The target is a cytochrome c oxidase assembly protein from a Gammaproteobacteria bacterium.

Target sequence: MSYYFWRSSLLLLILSTIACSDTSYQWRLIDITGYRPALSLTMQSTKHPHTVTATDFINKVVVLNFGFTHCRDVCPIGLHQLKQVLAQVKHPDLVVLFVSVDPKRDTLDKLRQYTQAFDDNIIGLTHDMASVRALANRYKASVDVGDSDETGHYDIIHDQTMTVFDREGKARLLIRPDHSTDEIVSDLQRLLQL

Starting nanobody, numbered sequentially along the chain: QVQLVESGGGVVQPGRSLRLSCAASGSTSSILTMGWYRQAPGKQRELVASIIVFVGLPNYADSVKGRFTISRDNSKNTMYLQMNSLKPEDTAVYYCYALALGGDGKRYRDVKRYWGQGTQVTVSS

This is the structural model for those sequences.
Amino acid sequence: MSYYFWRSSLLLLILSTIACSDTSYQWRLIDITGYRPALSLTMQSTKHPHTVTATDFINKVVVLNFGFTHCRDVCPIGLHQLKQVLAQVKHPDLVVLFVSVDPKRDTLDKLRQYTQAFDDNIIGLTHDMASVRALANRYKASVDVGDSDETGHYDIIHDQTMTVFDREGKARLLIRPDHSTDEIVSDLQRLLQL
Amino acid sequence: QVQLVESGGGVVQPGRSLRLSCAASGSTSSILTMGWYRQAPGKQRELVASIIVFVGLPNYADSVKGRFTISRDNSKNTMYLQMNSLKPEDTAVYYCYALALGGDGKRYRDVKRYWGQGTQVTVSS
């Protein structure tokens, strides 16, 4: 009698631990695992001193963001949100890559001043326009350059979504403008723990 | 809701200075960006300067760089535009604007734009 109760209690304990560990975390952001390629890039960096590649970000959780410093409306908004996320997560392994889609106007020094005003863990990236377009296409970010006016002013229309990569460089999550700061923080903290 | 009131416009001679003020009221903690647009007669409204509120990072149109300075006094919810070395081509109605979060303040798609009524700046001899 007690031997079978002991064996049954041990089985229940094992099932309880499996059920607790098998409680899957529910992603708040869009789970894109398997739908986008791993992080791959070759870019000039504001952080030092040479061209960076994806291997420079192994063991980091990476948020890939496209924008430019002359963006009037949406780029400051997205970076402000990411500043709040970085401040709440407070983890050195969380990195934001801000890829300039306006390499003609965004010099490395200008890009560095711009990104560092938000957070030290926001790294500015740039390259020639062909390389930037290739990276944007790889991660399904659209980039459209509007016509120049008589003063040389032009606008760039680009996708406002952001791709998130885990510590192994696998694309995992998509951040959209309708996601809240709390949703983003929760999922990034989970990725950092994996 | 955000309300914006401009002041400080006037008539000045070329080479002189003016300082514009924009007082913000209402849901001012929701403001992300403030700035100045201007509109000359028969022209489209154009950006002059902007400031990203929480980081204090300014941006300027090329035509005003080195002459105009944007600043903000957070304690008074007031933004300023110091306009030095004024030129006749600076003649316009100047509008304060703000981009602010709506809704619950946590979703960045809920951004709204607010405009002031405008203040006239005239640079003429």

All structures and binding outcomes here are computed predictions, not laboratory measurements.

In the first trial, mutating the binder's Arg113 to Gly is predicted to loosen its grip on the target. Arg113, in CDR3, forms a salt bridge with the target's Asp73. Glycine has no side chain to pair with that carboxylate, which may be why the variant has no reliable pose. Arg113 stays.

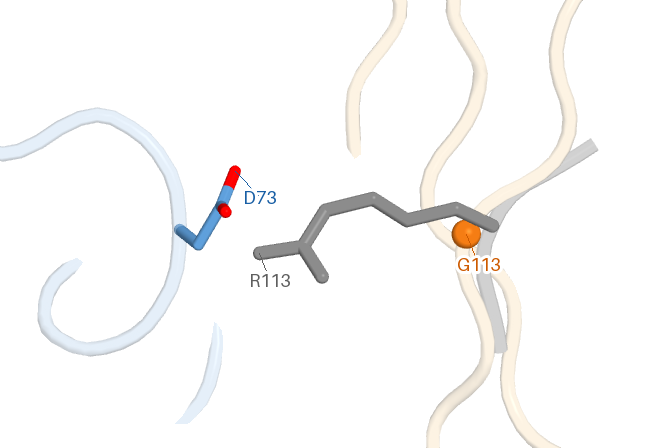
Arg113 to Gly near the target's Asp73, with the old side chain in gray, the new residue in orange and target residues in blue. In every panel, a dashed line is a polar contact in that particular model; some don't hold up in repeat predictions, and the text doesn't count them.

With Tyr108 changed to Asp, predicted association is disfavored relative to the parent sequence. This CDR3 tyrosine lies against the target's Ile77, His80 and Gln81, hydrogen bonds to His80, and makes a backbone hydrogen bond with Pro177. The variant cannot be placed with confidence. A short, charged side chain probably suits this partly nonpolar surface poorly.

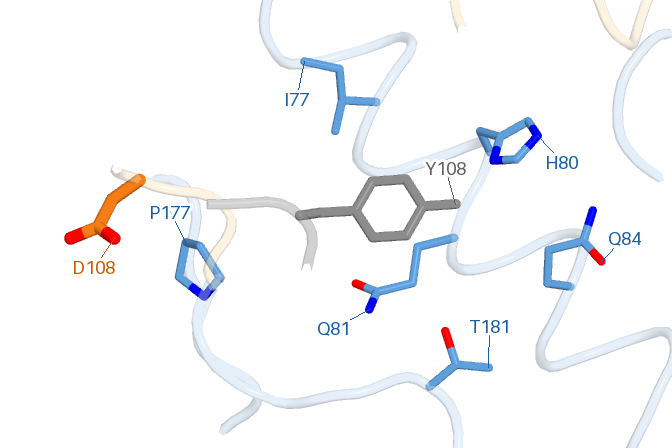
Tyr108 to Asp, laid onto the parent's pose, with target residues including Ile77, His80, Gln81 and Pro177.

All told, the Ile52 to His variant is expected to bind more weakly. Ile52, in CDR2, rests on a hydrophobic patch formed by the target's Pro76, Tyr114 and Phe118. Histidine is flatter and more polar, a likely mismatch here, and the variant's binding mode is uncertain.

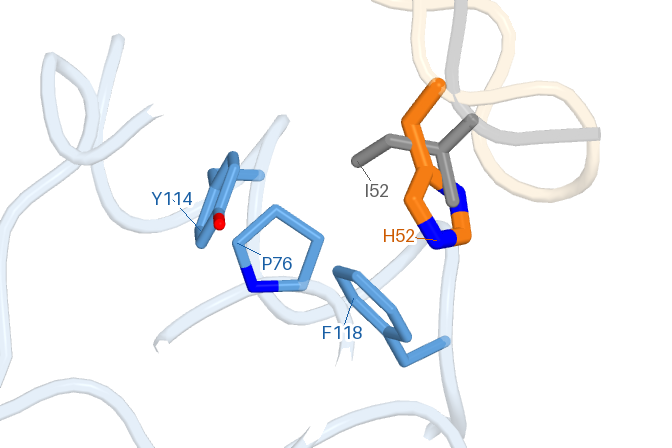
Ile52 to His beside the target's Pro76, Tyr114 and Phe118.

The predicted effect of Arg109 to Ser on affinity is strongly beneficial. At this CDR3 position, both residues make a backbone hydrogen bond with the target's Pro177 and touch Pro177 and Asp178, so the contacts do not explain the gain. Perhaps a long, flexible side chain is a burden where the backbone does the work. Ser109 enters the parent sequence.

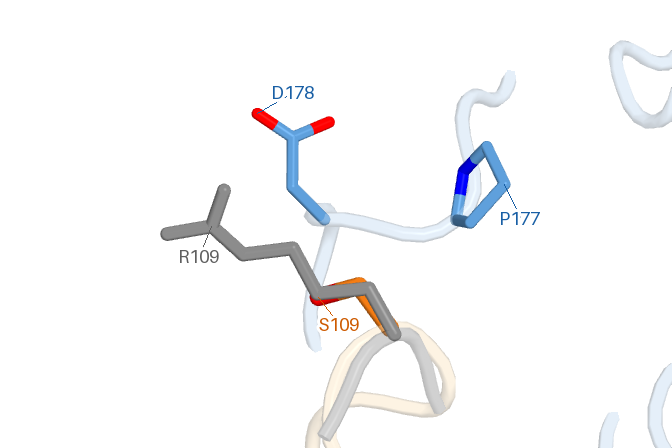
Arg109 to Ser beside the target's Pro177 and Asp178.

The Tyr108 to Gly variant probably binds far less strongly, according to the model, and no dependable pose emerges. Glycine removes the ring that covers the target's Ile77, His80 and Gln81, and it makes the loop more flexible. Either change could account for the loss.

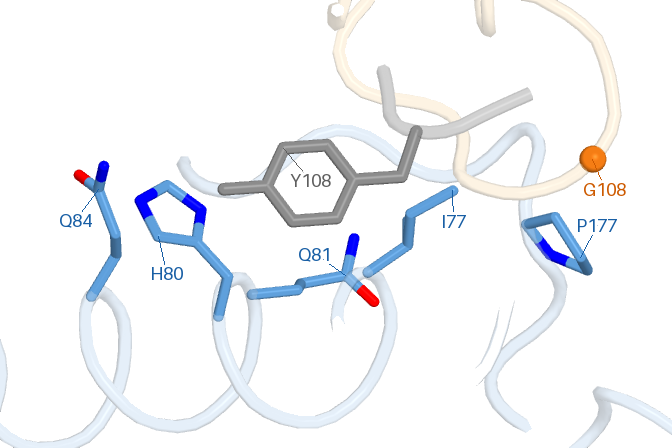
Tyr108 to Gly, laid onto the parent's pose, with target residues including Ile77, His80, Gln81 and Pro177.

Per the model, Lys106 to Gly probably lowers affinity sharply. In CDR3, Lys106 forms a salt bridge with the target's Asp182 and a backbone hydrogen bond with Thr181. The variant has no trustworthy pose. In this parent sequence, losing the charge pair or adding flexibility may unsettle the loop.

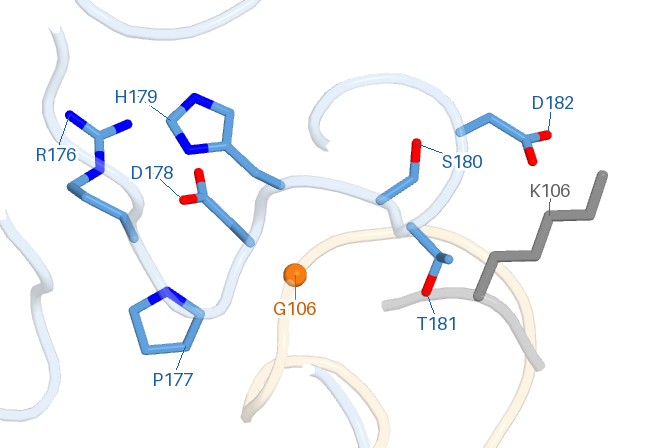
Lys106 to Gly, laid onto the parent's pose, along the target's stretch from Arg176 to Asp182.

Grafting Phe54 to Leu onto the parent sequence leaves its predicted grip about the same. The CDR2 phenylalanine sits against the target's His80, while leucine touches both His80 and Lys83. An aliphatic side chain apparently serves as well as the ring, and Phe54 is retained.

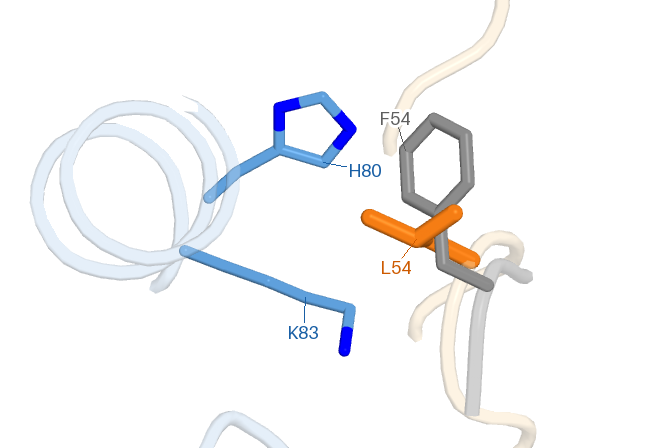
Phe54 to Leu beside the target's His80 and Lys83.

For the binder carrying both Lys106 to Gly and Tyr108 to Pro, modelled association is favored over the parent sequence. Gly106 gives up the salt bridge to the target's Asp182 and bonds through its backbone to Gln81, while the binder's Gly105 takes over the backbone bond to Thr181. Pro108 loses the tyrosine's hydrogen bonds and its contact with His80, but nestles against the target's Ile77, Gln81 and Pro177. Elsewhere, the binder's Phe54 reaches Lys83, and its Arg107 settles against Asp178 while losing a salt bridge to Glu183.

Gly106 alone fares badly, so its effect depends on its neighbor. Proline may stiffen the loop in a shape that glycine can accommodate, although Pro108 is not tested alone. Both mutations are carried forward.

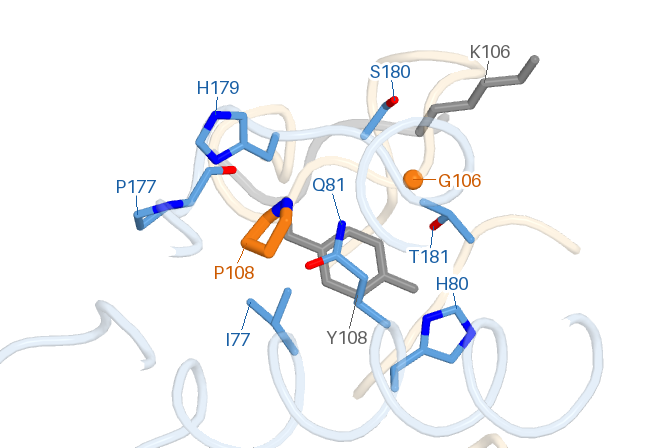
Tyr108 to Pro and Lys106 to Gly, with target residues including Ile77, Gln81, Pro177 and Thr181.

All told, the Leu57 to Lys variant is predicted to bind much more weakly. Leu57, in CDR2, leans on the target's Tyr114, whereas lysine finds no stable partner. The binder's Asn59 also loses its hydrogen bond to the backbone of the target's Thr69. A charged side chain seems ill suited to this edge of the hydrophobic patch.

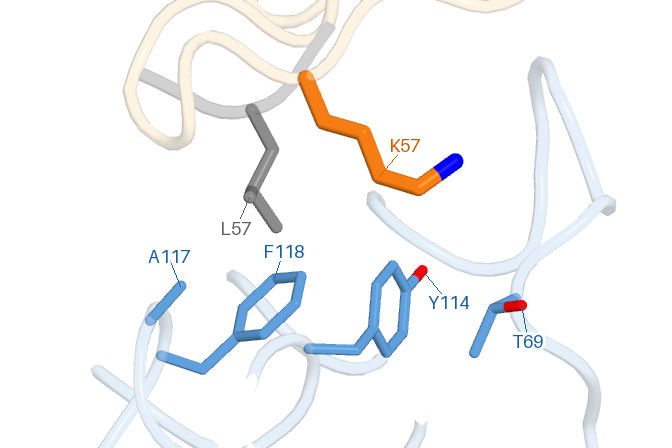
Leu57 to Lys near the target's Thr69, Tyr114, Ala117 and Phe118.

For Leu99 to Asn, the computed effect on affinity is beneficial. The CDR3 leucine merely rests against the target's Asp73, while asparagine hydrogen bonds to it and also touches Ile77. The binder's Tyr97 gains its own hydrogen bond to Asp73, and its Thr33 meets the target's Pro76. A carboxylate at an interface is generally better served by hydrogen bond donors than by hydrocarbon, which plausibly explains the gain. Asn99 joins the parent sequence.

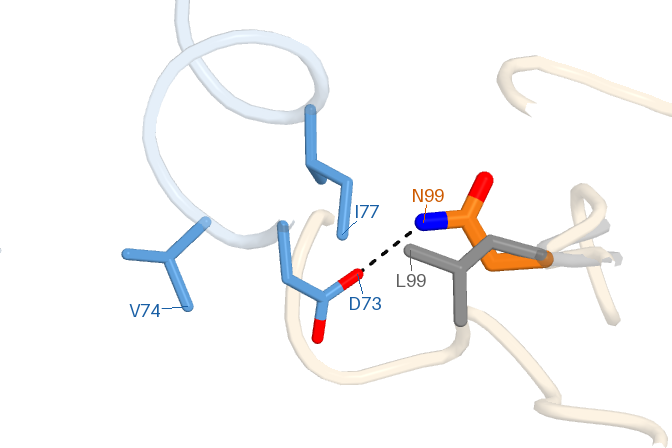
Leu99 to Asn beside the target's Asp73, Val74 and Ile77.

The variant combining Phe54 to Asp with Gly106 to Ser is predicted to bind less strongly. Asp54 forms a salt bridge with the target's Lys83 but abandons the ring's packing against His80 and Phe118. Ser106 keeps the bond to the target's Gln81, touches Ser180 and bonds to Thr181, as the binder's Gly105 loses its bond there. The binder's Arg107 also loses packing against Asp178 and His179. The new polar contacts seem not to repay these losses, but neither mutation can be singled out.

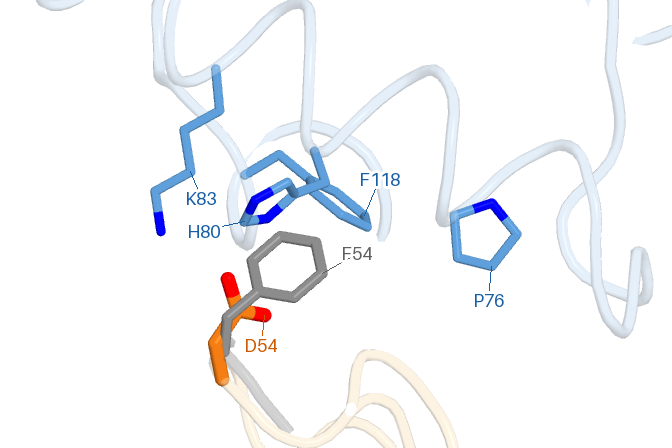
Phe54 to Asp near the target's Pro76, His80, Lys83 and Phe118.

Per the model, Thr33 to Glu together with Val55 to Ile probably lowers affinity a great deal. In CDR2, Ile55 keeps valine's contacts with the target's Ala117 and Phe118. In CDR1, Glu33 only grazes the target's Pro76, on which threonine rests. The binder's Tyr97 and Asn99 both lose their hydrogen bonds to Asp73, and Asn99 leaves Ile77. A new negative charge disturbing the network around Asp73 is a plausible cause, though this trial does not separate the two mutations.

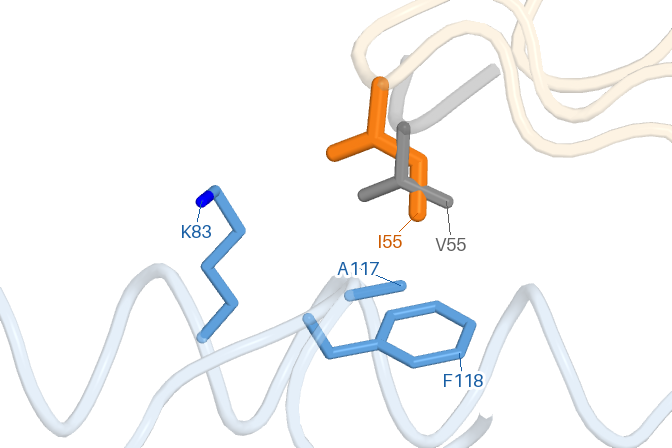
Val55 to Ile near the target's Lys83, Ala117 and Phe118.

Introducing Thr33 to Val leaves the predicted grip essentially unchanged. Both small, branched side chains lie against the target's Pro76, suggesting that shape matters more here than the hydroxyl. Thr33 stays.

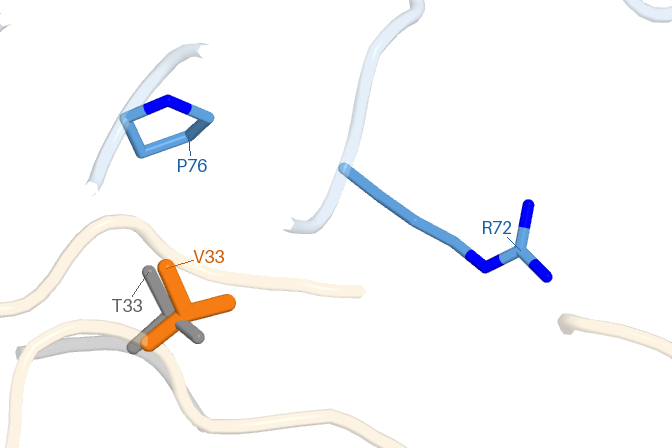
Thr33 to Val near the target's Arg72 and Pro76.

With Phe54 changed to Tyr, computed association is disfavored relative to the parent sequence. Phenylalanine now touches the target's His80, Lys83 and Phe118, but tyrosine keeps only His80. The added hydroxyl may push the ring out of a site that prefers a nonpolar group.

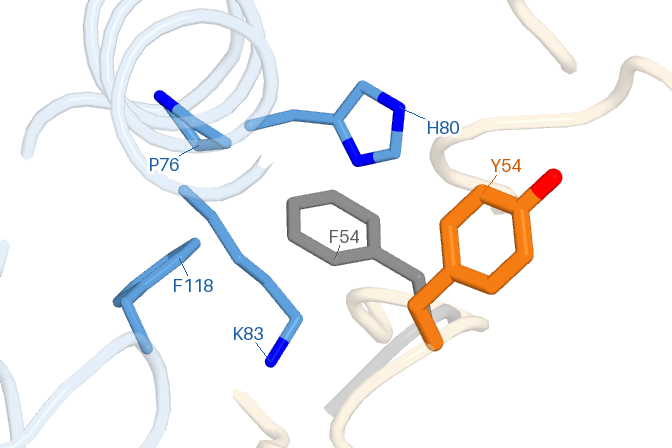
Phe54 to Tyr near the target's Pro76, His80, Lys83 and Phe118.

All told, the Pro108 to Val variant is expected to bind more weakly. Valine preserves the packing against the target's Ile77, Gln81 and Pro177 and adds a backbone hydrogen bond with Pro177, while the binder's Val55 loses touch with Phe118. The local contacts do not explain the decline, which may instead reflect the loss of proline's restraint on the loop.

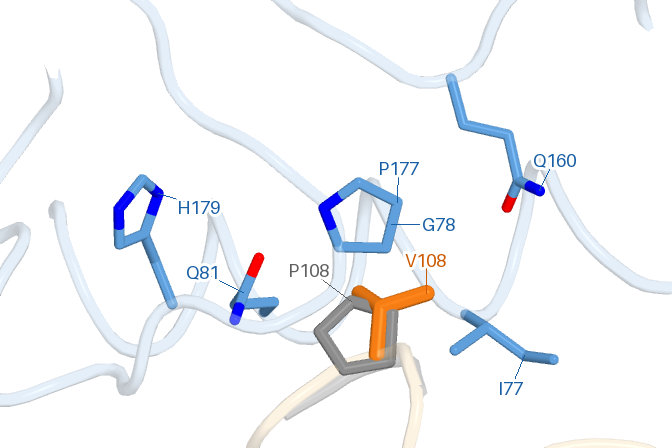
Pro108 to Val, with target residues including Ile77, Gln81 and Pro177.

The best design overall carries Leu99 to Asn, Lys106 to Gly, Tyr108 to Pro and Arg109 to Ser. It is predicted to bind far better than the starting nanobody, with a confidently modelled interface.

Final sequence: QVQLVESGGGVVQPGRSLRLSCAASGSTSSILTMGWYRQAPGKQRELVASIIVFVGLPNYADSVKGRFTISRDNSKNTMYLQMNSLKPEDTAVYYCYANALGGDGGRPSDVKRYWGQGTQVTVSS

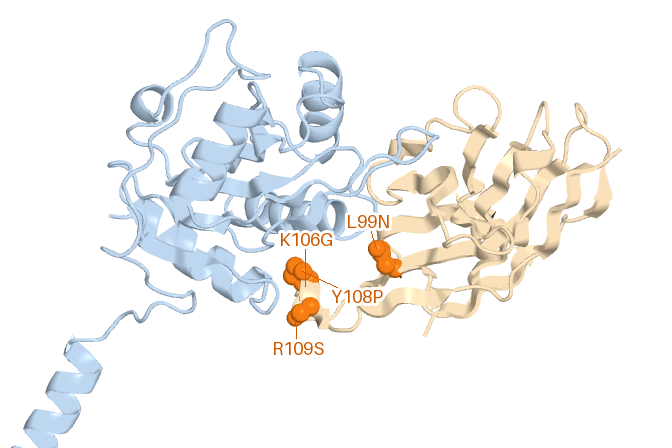
The final complex, with the target in pale blue, the binder in pale orange and the side chains that differ from the start as orange spheres.

Against this target, the predictions favor nonpolar side chains at binder positions 52, 54 and 57, which join Val55 in covering the target's Pro76, His80, Tyr114, Ala117 and Phe118. Position 54 accepts Phe or Leu, and position 33 accepts Thr or Val against Pro76. The target's Asp73 is best met by polar partners: the binder's Arg113, Asn99 and Tyr97. Along the target's stretch from Pro177 to Thr181, the predictions favor a CDR3 that binds largely through backbone hydrogen bonds, with a small Ser109 and with Gly106 paired with Pro108, whose ring also meets Ile77 and Gln81.

They disfavor polar or charged replacements in the CDR2 patch, removal of Arg113, Asp, Gly or Val at position 108, and Gly106 alongside the original Tyr108. Glu33 is also suspect, though it is tested only with a second mutation.